Q: How does a minibinder cover a helical surface where greasy side chains lie among charged ones? The target is a DNA-binding MarR family transcriptional regulator from Sphingomonadales.

Target sequence: MTDLDQLSTEFGSLFLRMHRLLDRRMSASGASFARTKLLMYVHRHGPARAADIAELFSLAPRTVTEALDGMERDGLVVREPDARDRRVKRISITPAGKRAIETTEPIRARLVELIFGTLDVQERAQLSGIVEKLAVAVAREEGDAGLACSAPEQG

Starting binder: MSEAERAFDRAAESDDPQVVLLAAMAAMYYWAALQFAAAGDDEEHDRLMRRGDRTFNRLLRRLEELLQ

Folding the sequences together gives this model.
Amino acid sequence: MTDLDQLSTEFGSLFLRMHRLLDRRMSASGASFARTKLLMYVHRHGPARAADIAELFSLAPRTVTEALDGMERDGLVVREPDARDRRVKRISITPAGKRAIETTEPIRARLVELIFGTLDVQERAQLSGIVEKLAVAVAREEGDAGLACSAPEQG
Amino acid sequence: MSEAERAFDRAAESDDPQVVLLAAMAAMYYWAALQFAAAGDDEEHDRLMRRGDRTFNRLLRRLEELLQ
Repeated sequence: MTDLDQLSTEFGSLFLRMHRLLDRRMSASGASFARTKLLMYVHRHGPARAADIAELFSLAPRTVTEALDGMERDGLVVREPDARDRRVKRISITPAGKRAIETTEPIRARLVELIFGTLDVQERAQLSGIVEKLAVAVAREEGDAGLACSAPEQG
Repeated sequence: MSEAERAFDRAAESDDPQVVLLAAMAAMYYWAALQFAAAGDDEEHDRLMRRGDRTFNRLLRRLEELLQ
């Protein structure tokens, strides 16, 4: 593997390892990244239908249903009939669900401190400059290839 | 442990370049999404989560292909 190939792999693998570490720390507190993701959506957009959650995040409906069943069993969400159409169930977060969300941010913030805090001020500036240089190179190649990269609004 | 949680662990042990890249991309989107949630930017959080989920679904499909 060339030095450039190795650098590219190291950049990519760093975030995979950070995500695995985050999820392990959350699991030690009785949470999980997958559950927290759905809870954050329900908290911000609820009361919500399970079908709307699945469509918004391009998730398989069974995956969403299984996660919501577990979260309801654990008291993190509730399902209630819609006031206007009893065949429709809407999902809302509970106080326990909101508390479960709140445990995520301290864990994330601590990991950012532990990992990036190993860098001193000069090293952080150097890293930021290196990332910007790479970002400029990517932007140039996107322009040369005529790529209309997915705009955030295209979803 | 869910099948989704095992996917990132399987990716960390994989020699397949596409598995490694897809997992890294999904993880990067998820990290960014959490940072925007902490900053109170719910719109950007949701956008990045959707990108992460699309990439994660590609990872799951690639992992399934390798089993066949």

A: It has to bury nonpolar surface while leaving charges with partners or water. Every structure and outcome here is computed, and none is measured.

Q: What happens with glutamate in place of the binder's Leu34?

A: Predicted binding is far weaker. Leu34, in helix 2, rests against the target's Phe33, and the variant cannot be placed reliably. Burying a charge beside that ring is probably costly.

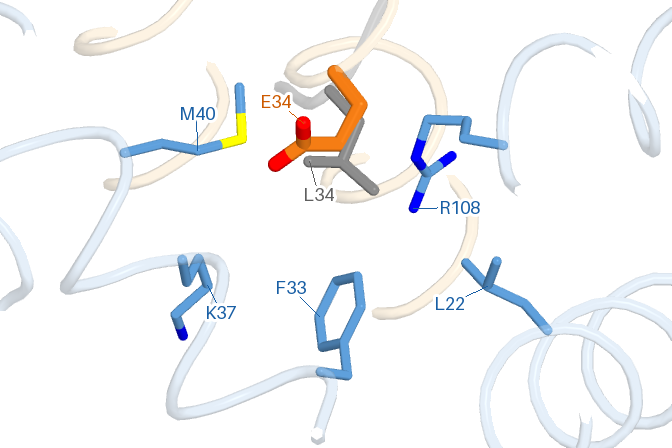
Glutamate (orange) replacing Leu34 (gray), with target residues including Phe33, Lys37 and Met40 in blue. In every panel, a dashed line is a polar contact in that particular model; the text goes by what most predictions agree on, which may be fewer bonds.

Q: And methionine in place of both Ala11 and Asp46?

A: The pair is predicted to weaken binding greatly. Ala11 only grazes target Leu16, whereas Asp46 in helix 3 hydrogen-bonds to target His45. No dependable complex emerges, so neither mutation can be singled out.

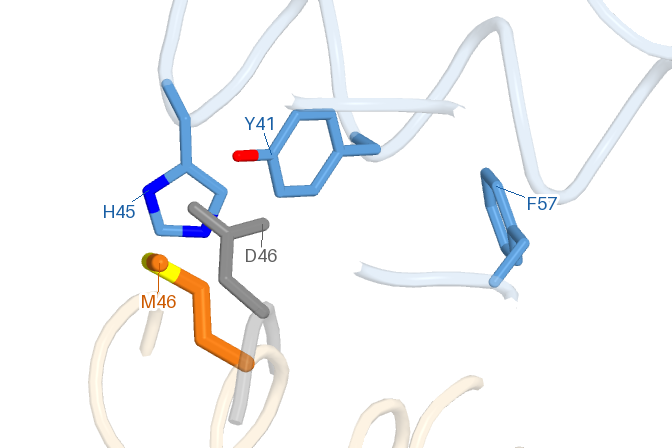
Methionine replacing Asp46, near target Tyr41, His45 and Phe57.

Q: What about tyrosine in place of both Ala23 and Asn57?

A: Again, predicted binding is much weaker. Ala23 sits against target Leu16, and Asn57 skims target Ser58. The rings may not fit, but the variant's placement is too uncertain to tell.

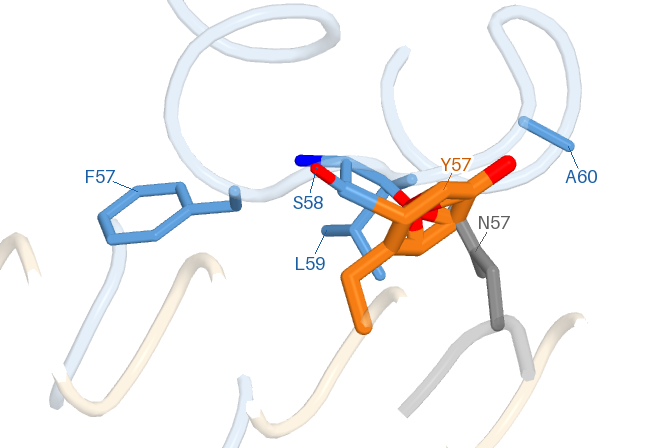
Tyrosine replacing Asn57, near target Phe57, Ser58 and Leu59.

Q: Glutamine in place of Ala4, with serine in place of His45?

A: Predicted binding is stronger, and this variant becomes the parent sequence. In helix 1, Gln4 reaches target Phe33, where alanine has no lasting contact. Ser45 gives up histidine's packing against target Met40 but still hydrogen-bonds to target Arg44. Either mutation could supply the gain.

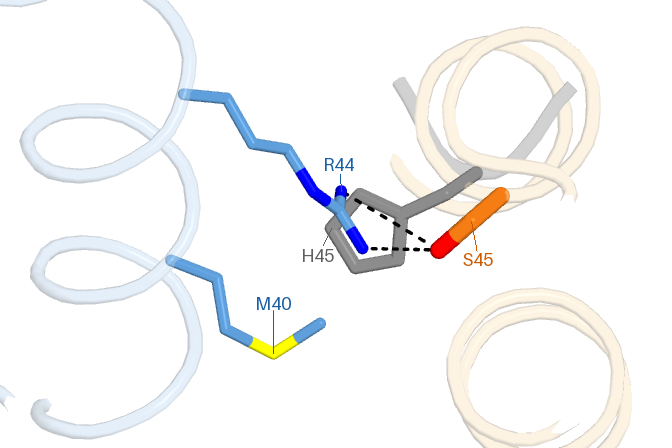
Serine replacing the binder's His45, near target Met40 and Arg44.

Q: Lysine in place of Glu5, and tyrosine in place of Phe8?

A: Together they are predicted to weaken binding. Lysine removes a like-charge pairing with target Asp23 but hardly reaches it. Tyrosine keeps phenylalanine's contacts with target Leu16 and His19 and adds Arg20. These contacts don't explain the loss.

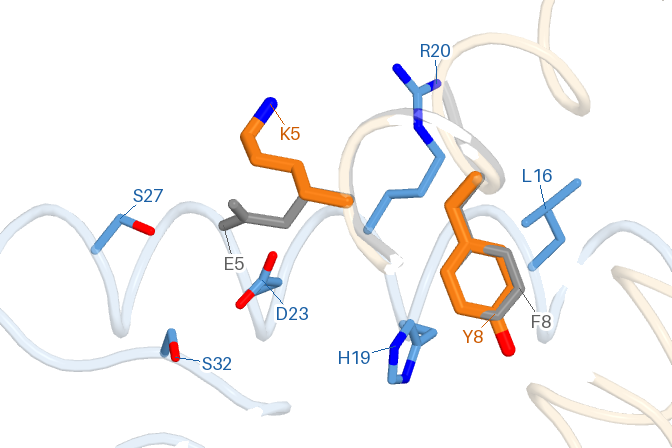
Tyrosine replacing Phe8 and lysine replacing Glu5, near target Leu16, His19, Arg20 and Asp23.

Q: Tryptophan in place of Met49, and isoleucine in place of Asn57?

A: Predicted binding is far weaker. Tryptophan retains methionine's contacts with target Phe33 and Lys37 and adds Phe57, while isoleucine loses the parent sequence's hydrogen bond to the target's Ser58 backbone. Binder Ala37 gains target Met40, but the Gln4 and Ser45 contacts disappear, suggesting a shifted fit.

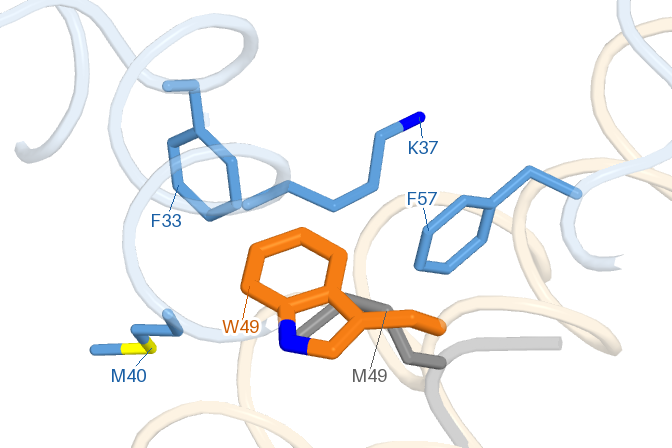
Tryptophan replacing Met49, near target Phe33, Lys37, Met40 and Phe57.

Q: How does lysine in place of Ala24 fare, with glycine in place of Asn57?

A: This variant's predicted binding is weaker. Ala24 lies against target Gly12; lysine also reaches Leu16 and hydrogen-bonds to Ser13, and binder Tyr30 gains a bond to target Lys37. However, glycine drops the bond to target Ser58 and Gln4 leaves target Phe33. Glycine may also loosen helix 3.

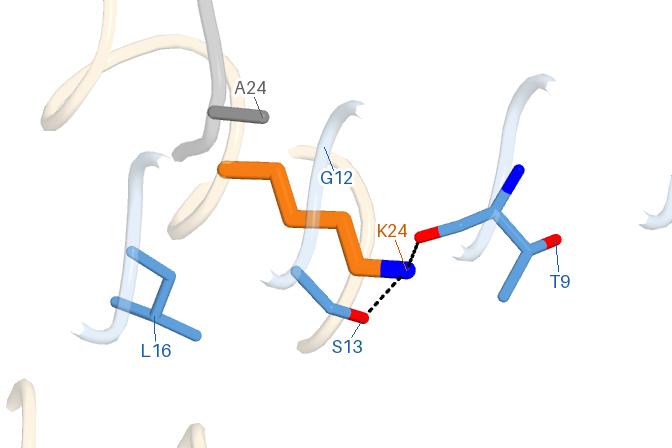
Lysine replacing Ala24, near target Gly12, Ser13 and Leu16.

Q: Arginine in place of Gln35, and serine in place of Arg51?

A: They are predicted to weaken binding sharply. Gln35 brushes target Arg108, whereas arginine presses against it, possibly bringing repulsion. Position 51 has no steady target contact either way, and binder Asn57 loses its hydrogen bond to the target backbone.

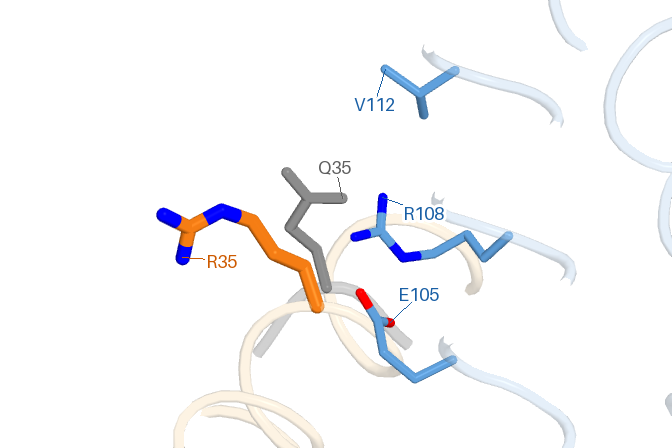
Arginine replacing Gln35, near target Glu105, Arg108 and Val112.

Q: Threonine in place of Ala27, and asparagine in place of Arg50?

A: Predicted binding is weaker. Threonine adds target Leu16 to alanine's contact with His19, but asparagine scarcely reaches target Leu56, which arginine leans on. Gln4 also loses its contact. Both new residues suit helices less well, which may contribute.

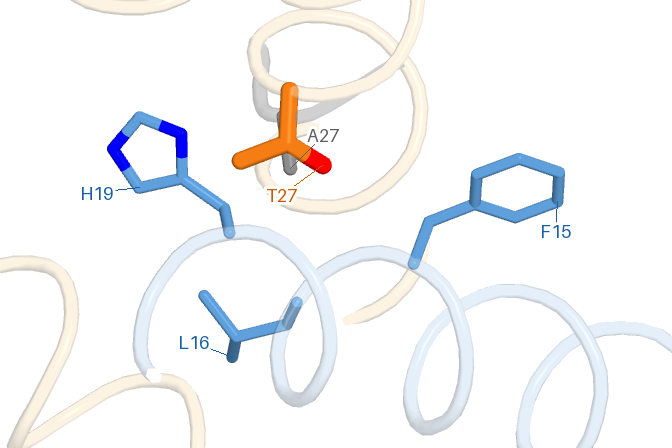
Threonine replacing Ala27, near target Phe15, Leu16 and His19.

Q: What of leucine in place of Trp31, with isoleucine in place of Asp53?

A: The combination is predicted to weaken binding. Trp31 spans target Met18, Leu22 and Val112, while leucine meets only Phe15. Isoleucine trades a salt bridge with target Lys37 for contact with Phe57. Binder Tyr30 gains a contact, but Gln4, Ser45 and Met49 each lose a partner. Reduced burial and lost charge pairing could both matter.

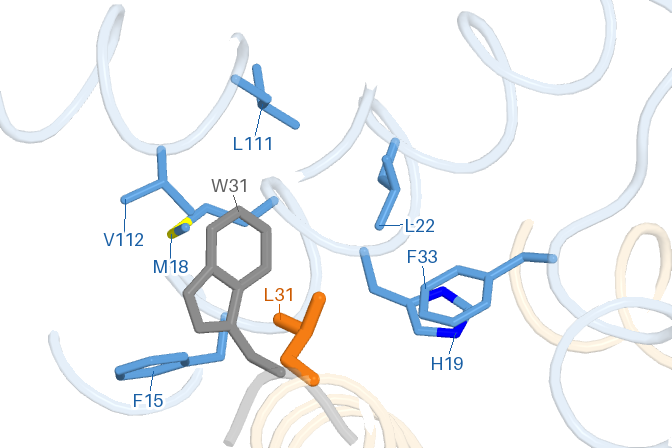
Leucine replacing Trp31, near target Phe15, Met18, Leu22 and Val112.

Q: Aspartate in place of Gln35, and glutamate in place of Met49?

A: Predicted binding is much weaker, with no trustworthy complex. Gln35 lies near target Arg108 and Met49 against target Lys37, so acids look complementary. Yet methionine also covers target Phe33, which a carboxylate probably does poorly.

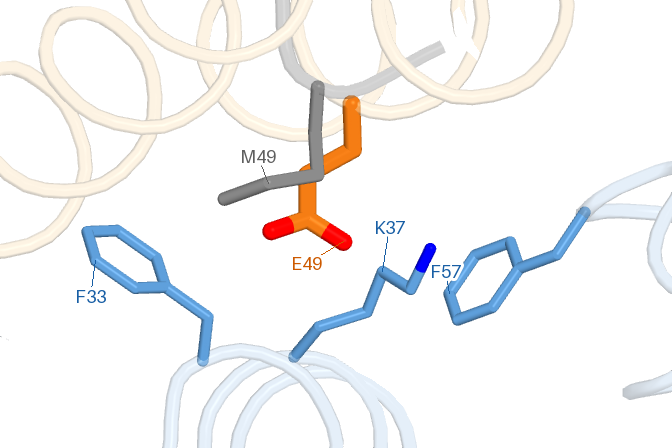
Glutamate replacing Met49, near target Phe33, Lys37 and Phe57.

Q: Glutamine in place of Glu5?

A: This mutation is predicted to strengthen binding and joins the parent sequence. Glutamate holds a negative charge near target Asp23; glutamine nestles against that residue and hydrogen-bonds to it and to target Ser27. A similarly sized neutral amide apparently turns repulsion into attraction.

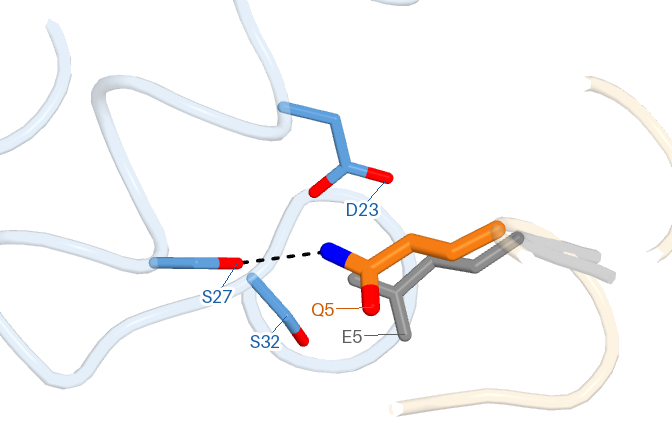
Glutamine replacing Glu5, near target Asp23, Ser27 and Ser32.

Q: Proline in place of Asp9, and phenylalanine in place of Met49?

A: Predicted binding is far weaker. Proline removes salt bridges to target Arg20 and Arg24 and probably distorts helix 1, where Gln5 and Phe8 lose contacts, although Ala12 gains target Leu16. Phenylalanine keeps methionine's partners and adds target Phe57; its own effect is unclear.

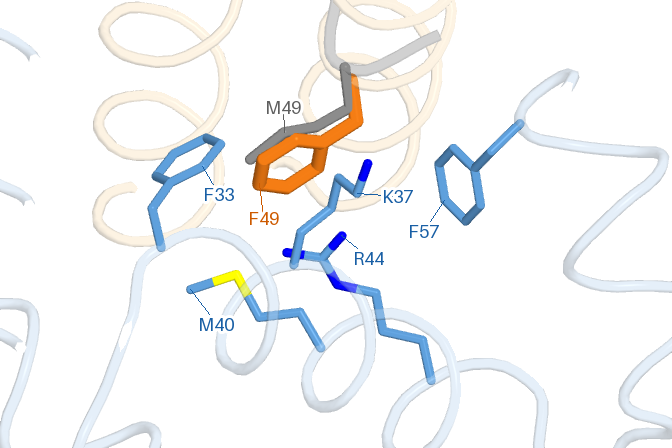
Phenylalanine replacing Met49, near target Phe33, Lys37, Met40 and Phe57.

Q: Glutamate in place of both Met1 and Leu21?

A: Predicted binding is stronger, and both mutations are carried forward. Neither the terminal position nor position 21 in helix 2 steadily touches the target, before or after, so the contacts leave this gain unexplained.

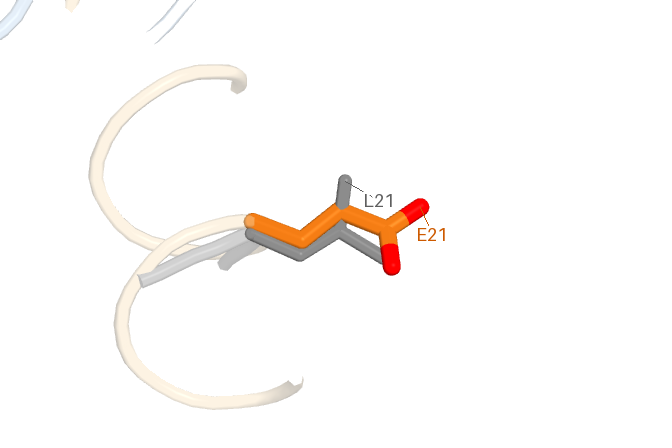
Glutamate replacing Leu21, with no target residue close enough to draw.

Q: Leucine in place of Met25, and asparagine in place of Asp41?

A: Predicted binding is about the same, so the parent sequence stays. Position 25 in helix 2 and position 41 in a loop have no lasting target contact in either version.

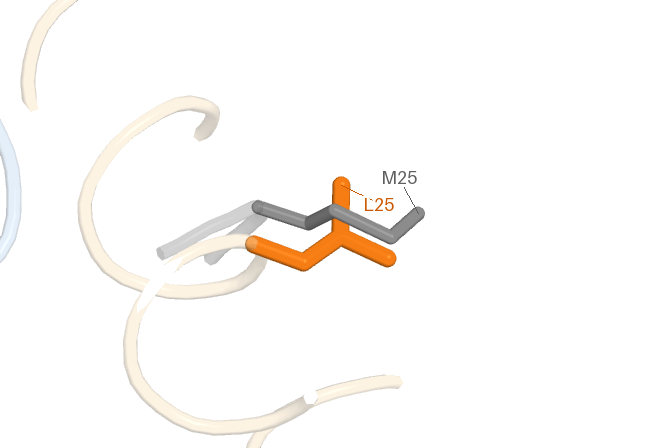
Leucine replacing Met25, with no target residue close enough to draw.

Q: Asparagine in place of Asp41, with glutamate in place of Asp46?

A: Predicted binding is essentially unchanged, and neither is kept. Position 41 still lacks a target partner. Glutamate preserves aspartate's links to target Arg44 and His45 and adds packing against Tyr41 and Arg44. Perhaps offsetting this, binder Asp42 and Ser45 lose their bonds to Arg44, and Leu34 leaves target Met40.

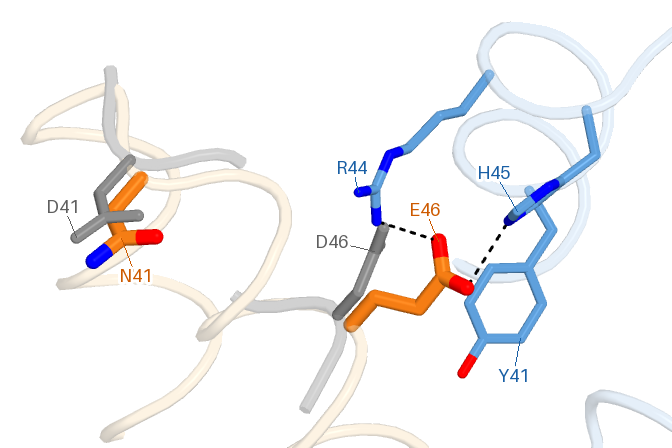
Glutamate replacing Asp46 and asparagine replacing Asp41, with target Tyr41, Arg44 and His45.

Q: Which design comes out best overall?

A: The one carrying Glu1, Gln4, Gln5, Glu21 and Ser45. Its predicted binding is far stronger than the starting binder's, and its interface is modelled with confidence.

Final binder: ESEQQRAFDRAAESDDPQVVELAAMAAMYYWAALQFAAAGDDEESDRLMRRGDRTFNRLLRRLEELLQ

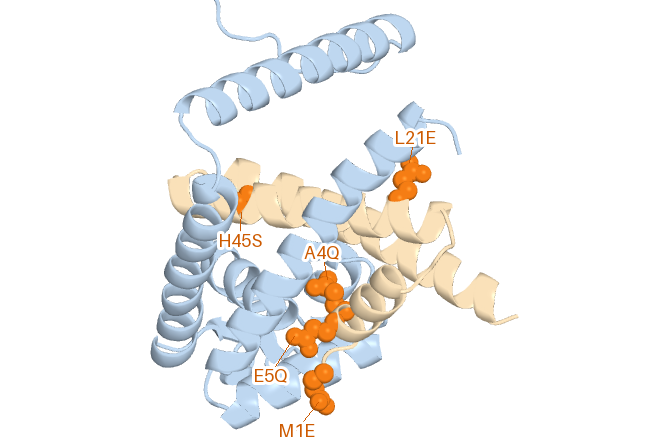
The final complex, with the target pale blue, the binder pale orange and side chains that differ from the start as orange spheres.

Q: What does this target want from a binder?

A: The predictions favor a nonpolar center: binder Leu34 and Met49 against target Phe33, and a large aromatic, Trp31, against target Met18, Leu22 and Val112. Binder Phe8 and the small alanines at 23, 24 and 27 cover the target helix bearing Gly12, Leu16 and His19.

Around that center, they favor matched polar groups. Binder acids at 9, 42, 46 and 53 pair with target Arg20, Arg24, Arg44 and Lys37, while neutral amides at 5 and 57 meet target Asp23 and the Ser58 backbone. Gln4 with Ser45, and Glu1 with Glu21, are favored as pairs.

They disfavor an acid at 34 or 5. Less certainly, because those mutations come in pairs, they also disfavor proline at 9, a charge at 35, and replacing Met49 or Asn57, even when the new side chain touches more of the target.